The target is ribosomal RNA small subunit methyltransferase G from Anaerofustis. The site combines a short, exposed strand with nearby helices and polar loops, and the binder is a 114-residue nanobody.

Target: MDLREYLKAGLKKSGIEIEDNKAEKLLKFMEIVLRENKKFNLTAITDEKEFIEKHIIDSAIAVKYIKNEGKLIDIGSGAGMPGIIIKILNDDMDILLLDSLNKRVNYLNETIKELELNNIEAIHARAEELSHDKDYRESFDYVTARAVAKLNVLTEYTTPFIKSGGKFIALKGSRGNEELEESKNAIGSLSCKLLDTHKINLPYSNAERDIIVIEKIKPTLDRYPRKQAKIKKSPL

Starting nanobody: QVQLQESGGGLVQAGGSLRLSCAASGSSSSSYNMGWYRQAPGKQREFVAISRNGIRIYAGSVKGRFTISRDNAKNTVYLQMNSLEPEDTAVYYCNVSKGFKSYWGQGTQVTVSA

In silico complex, binder last:
């Protein structure tokens, strides 16, 4: 089975059908990541079929929980997942990719240019600093993050960016529900509520994933997010 | 304003098929998202399927059984429903949306008997 058919079949098993032009862009993105991985160590996954499942399809599932328009910020984008994949699939969205490493931001912006994507950019900033800036605070309809830290910590880094009524889409591994139990205080303190949880399996490996959807119900108190050291030492 | 007319509902035995259609009139265009939702008695309206530019998305409960398609020349979206189960019994609503604008049809009843 060629890679385009493998990608499209896997997405279809996950409830997502795409046209060939989107499949071609997703595979072009994979080619760019694997090429640049030689310089930047962006991912341990270098097998193309594993990359398709564990990165592309894994990230694509997020589009089931967001509209094809509005503003989204992707926290800790890394190699560009899920943010660039969401942009390819939902091409009417305005997307900001946030990463704290300048070399990674440069890689992301070059990738955006090579893929000829519009209304998306990467910026170099720390999430807990940027969300105090009035131009970014509570300015987004969606925020995404893929399994970088525990959910209570992620919630403090992410939710100050989103408008009331907006959503944080957390892409967690198989233990997301356990992290959710530990995150009730953080969710409440950050003016949010749990909206929904979804347990899904990836289409080829059957690896489990928890998708957690958190809604912002009112503006975040000005004291949040706290400085990085406080978030790490005393998570909410 | 966008006006929506659903058709194609009815009574079918489990395992059967139906094809729903929804014609949009007024100021809709190919740039609108067109989709289907459903509401069973005593339950909240739930997502079924949506067609966006170059991508189609399905709820987990219907993936593999339902297919959404659209004819942009006719401003019409279709839902082909195969392998119907009694749990698919609901009023099916067409939705057309872009940005803050969202339009709903009156609904068409689908009833699946054992």
């Amino acid at each position: 089975m060629d890679l385009r058919e493998y990608l499209k079949a896997g997405l279809k098993k996950s409830g997502i059908e795409i046209e060939d032009n989107k499949a071609e862009k997703l595979l072009k993105f994979m080619e760019i990541v694997l090429r640049e991985n030689k310089k930047f160590n962006l991912t341990a996954i270098t097998d193309e079929k594993e990359f398709i499942e564990k990165h592309i399809i894994d990230s694509a599932i997020a589009v089931k929980y967001i509209k094809n328009e509005g503003k989204l910020i992707d926290i800790g984008s890394g190699a560009g997942m899920p943010g660039i994949i969401i942009k390819i699939l939902n091409d009417d969205m305005d997307i900001l990719l946030l990463d704290s490493l300048n070399k990674r931001v440069n890689y992301l912006n070059e990738t955006i240019k090579e893929l000829e994507l519009n209304n998306i950019e990467a910026i170099h900033a720390r999430a807990e600093e940027l969300s105090h800036d009035k131009d970014y605070r509570e300015s987004f309809d969606y925020v995404t993050a893929r399994a970088v830290a525990k959910l209570n910590v992620l919630t403090e880094y992410t939710t100050p960016f989103i408008k009331s009524g907006g959503k944080f889409i957390a892409l967690k591994g198989s233990r997301g529900n356990e992290e959710l139990e530990e995150s009730k205080n953080a969710i409440g303190s950050l003016s949010c509520k749990l909206l929904d949880t979804h347990k899904i399996n990836l289409p080829y490996s059957n690896a489990e994933r928890d998708i957690i959807v958190i809604e912002k119900i009112k503006p975040t108190l000005d004291r949040y997010p706290r400085k990085q050291a406080k978030i790490k030492k005393s998570p909410l | 304003q966008v006006q929506l007319q659903e058709s194609g509902g009815g009574l079918v035995q489990a395992g059967g098929s139906l094809r729903l259609s929804c014609a949009a009139s007024g100021s809709s265009s190919s740039s609108y998202n067109m989709g289907w939702y459903r509401q069973a008695p005593g339950k909240q309206r739930e997502f079924v399927a949506i067609s966006r530019n170059g991508i189609r998305i399905y709820a987990g409960s219907v993936k593999g059984r339902f297919t959404i398609s659209r004819d942009n020349a006719k401003n019409t979206v279709y839902l082909q429903m195969n392998s119907l189960e009694p749990e698919d019994t609901a009023v099916y609503y067409c939705n057309v949306s872009k940005g803050f604008k969202s339009y709903w049809g009156q609904g068409t009843q689908v009833t699946v008997s054992a």

Residues are numbered sequentially along each chain, not by an antibody scheme. Every outcome comes from assessing the interface of a predicted structure, so nothing here is measured.

Initially, the binder's CDR2 loop forms backbone hydrogen bonds with target G15, E17 and E19. Each round alters the best design so far, called the parent.

## Round 1: I55V/F100S

How should I55V/F100S rank against the parent?

Result: Above it in predicted binding, and both changes are kept. In CDR2, valine gives up isoleucine's contact with target I16 but still rests against I18, K22 and L89, a largely hydrophobic patch. Position 100, in CDR3, makes no consistent contact either way. The contacts do not explain the gain.

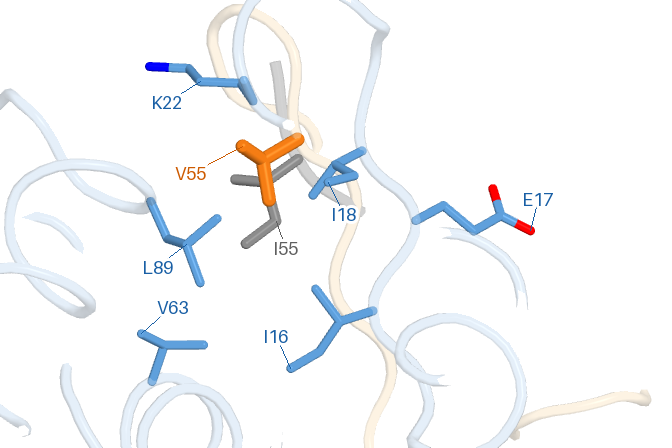
I55V, with the old side chain gray, the new one orange, and target residues including I16, I18 and L89 blue. Each close-up shows one of several predicted models, with close polar atoms joined by dashes; the text follows the consensus of the predictions, so the two can differ.

## Round 2: N53S/G54Y

Does N53S/G54Y improve the fit?

Result: No, predicted binding worsens sharply. Binder position 53 loses its faint contacts with target K22 and D91. Y54 keeps the backbone bond to target E19 and adds packing against E19, N21 and K22. A bulky ring may suit this glycine position poorly, though the two changes cannot be separated.

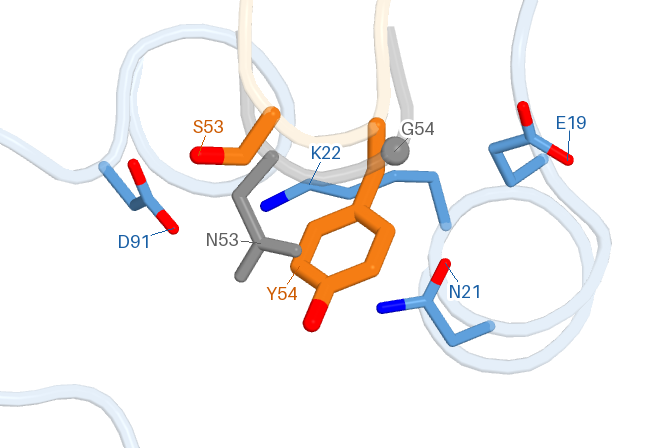
G54Y and N53S beside target E19, N21, K22 and D91.

## Round 3: G54L/I57N/G99K

Were the binder to carry G54L/I57N/G99K, how would it fare?

Result: Likely far worse than the parent. The variant cannot be placed reliably on the target. In the parent, G54 bonds to target E19, I57 lies against V63 and K64, and G99 grazes E69. Replacing two flexible glycines or making position 57 polar could be responsible.

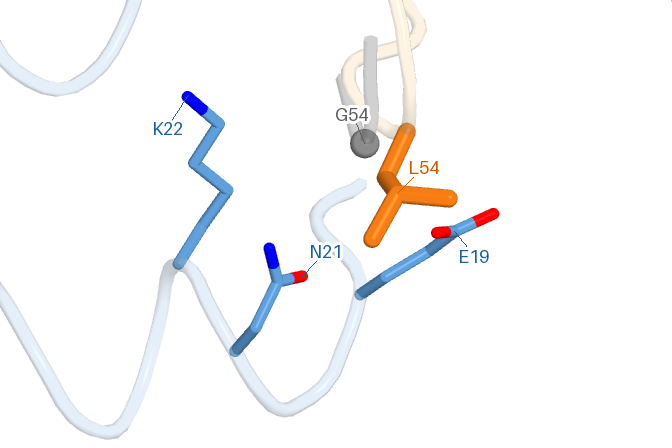
G54L overlaid on the parent's pose, near target E19, N21 and K22.

## Round 4: Y58D

Is the effect of Y58D on affinity positive, negative or null?

Result: Negative, as predicted. The backbone bond to target G15 survives, but packing against E17 goes, and binder K63 loses contact with target K13 and G15. Aspartate removes the ring and probably puts an unwelcome negative charge near E17.

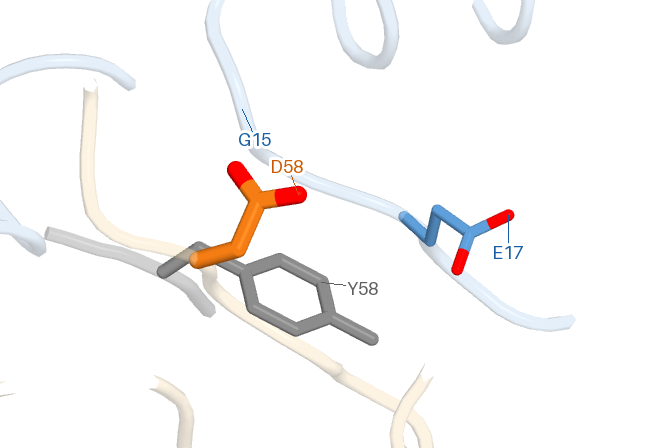
Y58D beside target G15 and E17.

## Round 5: R52Y

Where does R52Y rank against the parent?

Result: Above it in modelled binding, making this the new parent. Both side chains lie against target N68 and N90, but the hydrogen bond moves from N68 to N90. A rigid ring with a polar tip may fit these asparagines better than flexible arginine does.

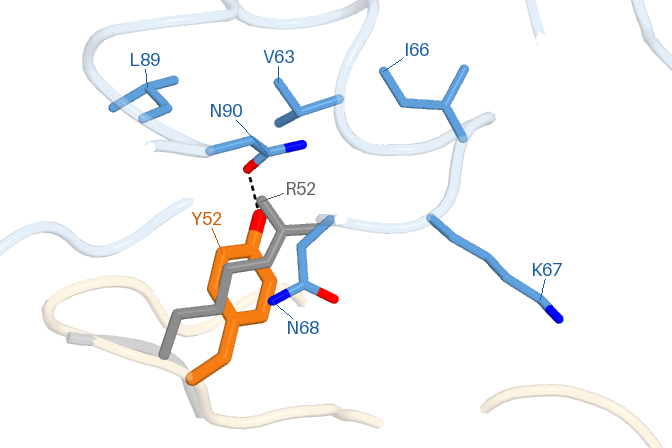
R52Y among target I66, N68 and N90.

## Round 6: N53S/S97Y/S100R

Does N53S/S97Y/S100R improve complementarity?

Result: Yes, predicted binding improves, and all three changes carry forward. S53 keeps the bonds to target K22 and D91 and adds one to N68. Two previously idle CDR3 positions engage: Y97 packs against target K67 and E69, while R100 makes a backbone bond to E69 and a salt bridge with D141, despite nearby positive K163.

CDR1 joins in too, with S31 bonding to target N68 and D92, and N33 resting on target K67. No single change can take the credit, but N53S appearing here points suspicion at G54Y in round 2.

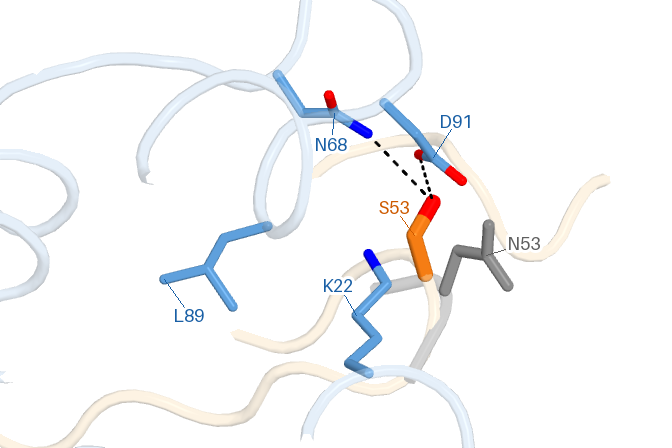
N53S beside target K22, N68 and D91.

## Round 7: I50Y/R100T

How would the binder fare with I50Y/R100T?

Result: Likely worse than the parent. Y50 packs against target K67, which isoleucine only brushes. T100 keeps the backbone bond to target E69 but, being neutral, loses the D141 salt bridge. The new CDR1 contacts also vanish, and these losses may outweigh the extra packing.

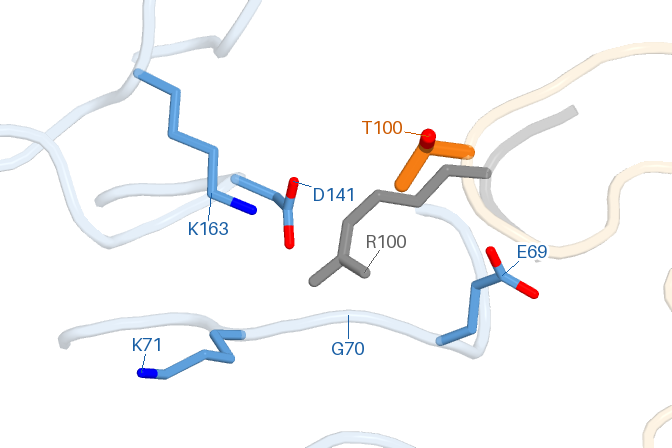
R100T near target E69, D141 and K163.

## Round 8: Y52R

Is Y52R positive, negative or null for affinity?

Result: Strongly negative in the prediction. Arginine bonds to the backbone of target I66, abandoning tyrosine's contacts with N68 and N90. The CDR1 contacts from round 6 go too, suggesting that tyrosine helps seat that neighbouring loop.

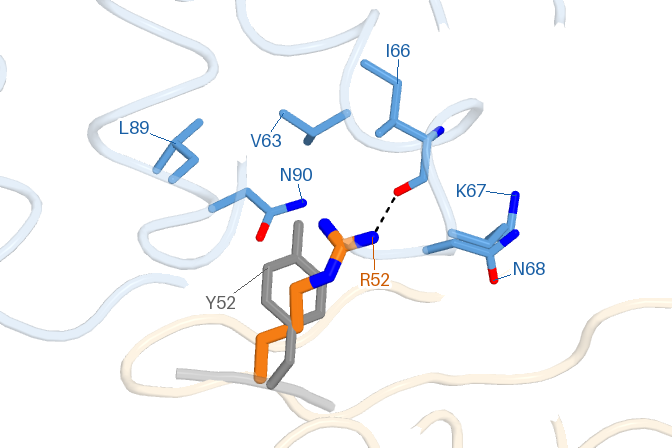
Y52R beside target I66, N68 and N90.

## Round 9: S53N/G54S/G99Y

How should S53N/G54S/G99Y rank against the parent?

Result: Far below it in computed binding. N53 keeps target D91 but trades bonds to K22 and N68 for one to D92. S54 adds packing against target E19 and K22, while Y99 merely retains the backbone bond to E69. CDR1 loses its round 6 contacts. Three larger side chains may shift the loops, but none is tested alone.

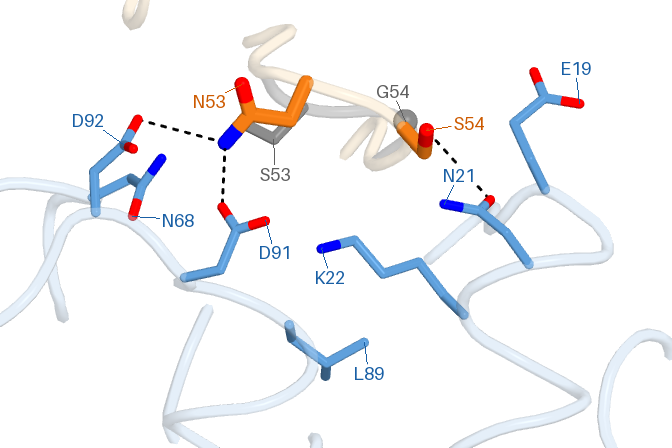
G54S and S53N near target E19, K22, N68, D91 and D92.

## Round 10: R56Q

Does R56Q improve the fit?

Result: No, predicted binding is about the same, and the parent stays. Glutamine loses the salt bridge and packing with target E17 but preserves the backbone bond. The main chain seems to matter more here than the charge.

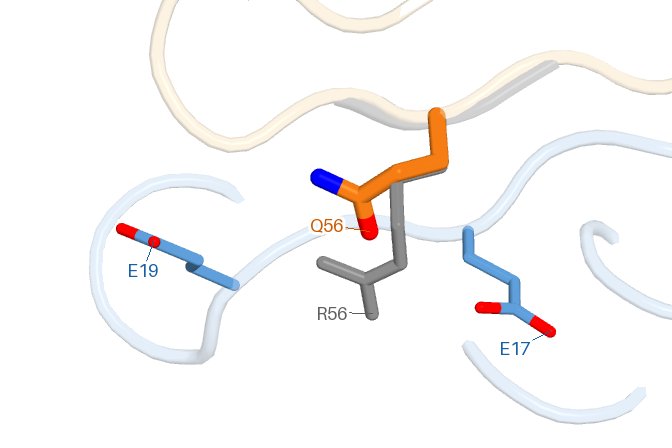
R56Q beside target E17 and E19.

## Round 11: V55H/Y58P/Y97F

Were the binder to carry V55H/Y58P/Y97F, how would it fare?

Result: Likely far worse. No dependable pose emerges, so any explanation is tentative. Histidine brings bulk and polarity to valine's patch at target I18 and L89. Proline lacks an amide hydrogen and could disrupt pairing with target G15, while phenylalanine removes the hydroxyl from the ring beside K67 and E69.

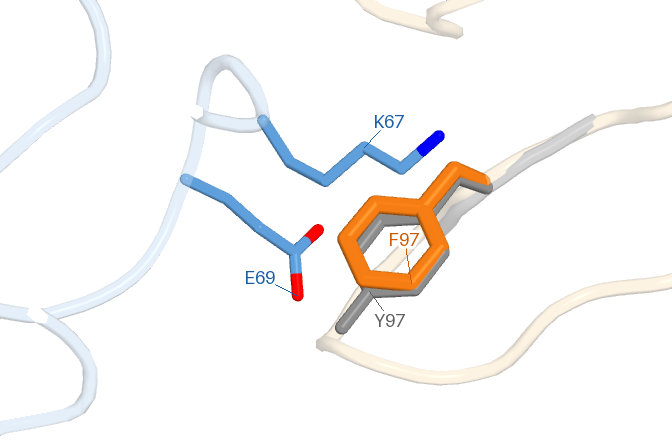
Y97F overlaid on the parent's pose, near target K67 and E69.

## Round 12: V55E

Is the effect of V55E on affinity positive, negative or null?

Result: Predicted to be strongly negative. This change alone leaves the binder without a reliable placement. Burying a carboxylate where valine meets target I18 and L89 probably costs more than nearby K22 can repay.

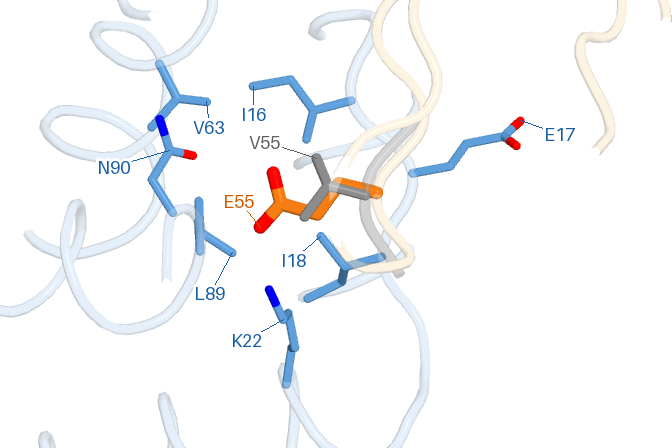
V55E overlaid on the parent's pose, among target I18, K22 and L89.

## Round 13: Y52R/G99N

Where does Y52R/G99N rank against the parent?

Result: Below it in expected binding. R52 bonds to the backbone of target I66 and still touches N90, but loses the N68 packing and N90 hydrogen bond. N99 drops glycine's backbone bond to target E69, and the round 6 CDR1 contacts disappear. Arginine alone could account for the decline.

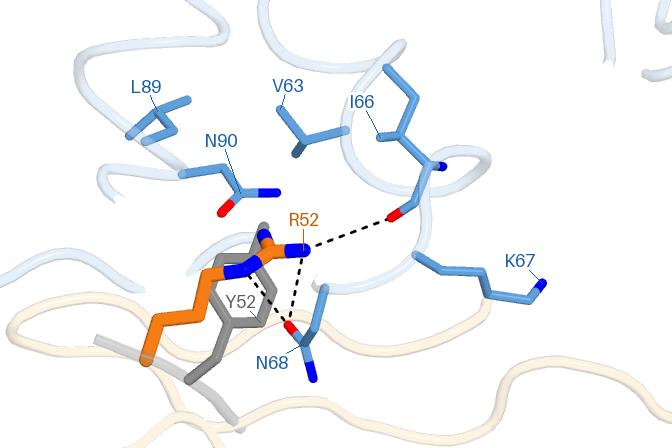
Y52R near target I66, N68 and N90.

## Round 14: Y52R/V55I/I57L

Does Y52R/V55I/I57L improve complementarity?

Result: No, modelled binding is much worse. R52 reaches target N68 and N90 but no longer packs against the latter. I55 and L57 both pick up target I16, letting go of K22 and K64 respectively. CDR1 again loses contacts, as in every return to R52, which may explain part of the drop.

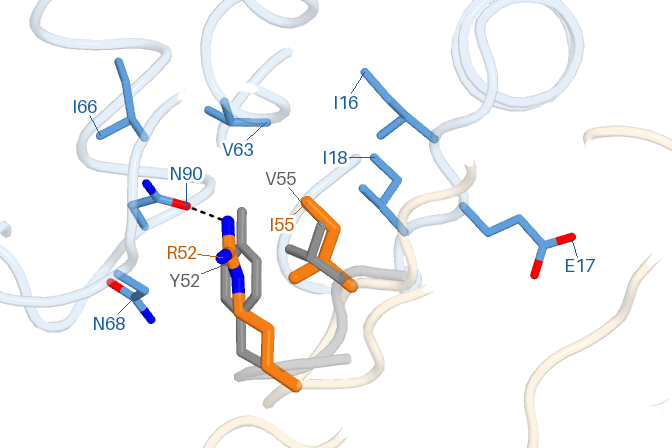
V55I and Y52R among target I16, I18, N68 and N90.

## What the target wants

The best design comes from round 6. It carries R52Y/N53S/I55V/S97Y/F100R relative to the start and is predicted to bind far better, with a confidently modelled interface.

Final nanobody: QVQLQESGGGLVQAGGSLRLSCAASGSSSSSYNMGWYRQAPGKQREFVAISYSGVRIYAGSVKGRFTISRDNAKNTVYLQMNSLEPEDTAVYYCNVYKGRKSYWGQGTQVTVSA

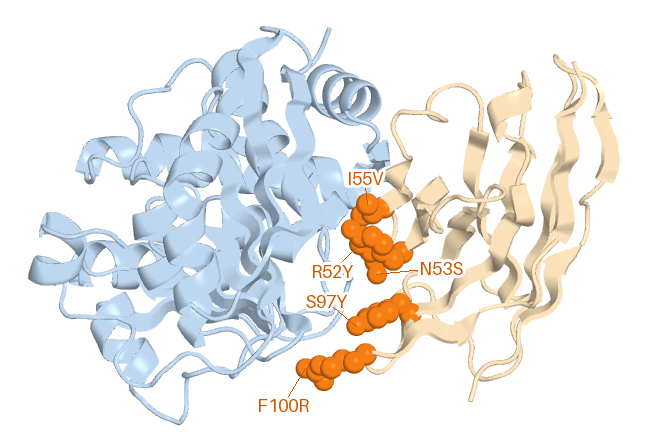
The final complex, with the target pale blue, the binder pale orange and side chains that differ from the start as orange spheres.

The predictions favor a CDR2 whose backbone pairs with target G15, E17 and E19, supported by hydrophobic side chains: binder V55 against target I18 and L89, and binder I57 against target V63. They prefer tyrosine at binder positions 52 and 58, while 56 tolerates glutamine. Small S53 and G54 also look suitable, though that evidence comes from combined changes.

The favored design extends onto the target's polar loops through CDR1 and CDR3, with aromatic Y97 against target K67 and E69, the G99 backbone bonded to E69, and positive R100 near target D141. The predictions argue against acidic residues at 55 or 58 and arginine at 52, and more tentatively against replacing G54 or disturbing the CDR1 contacts.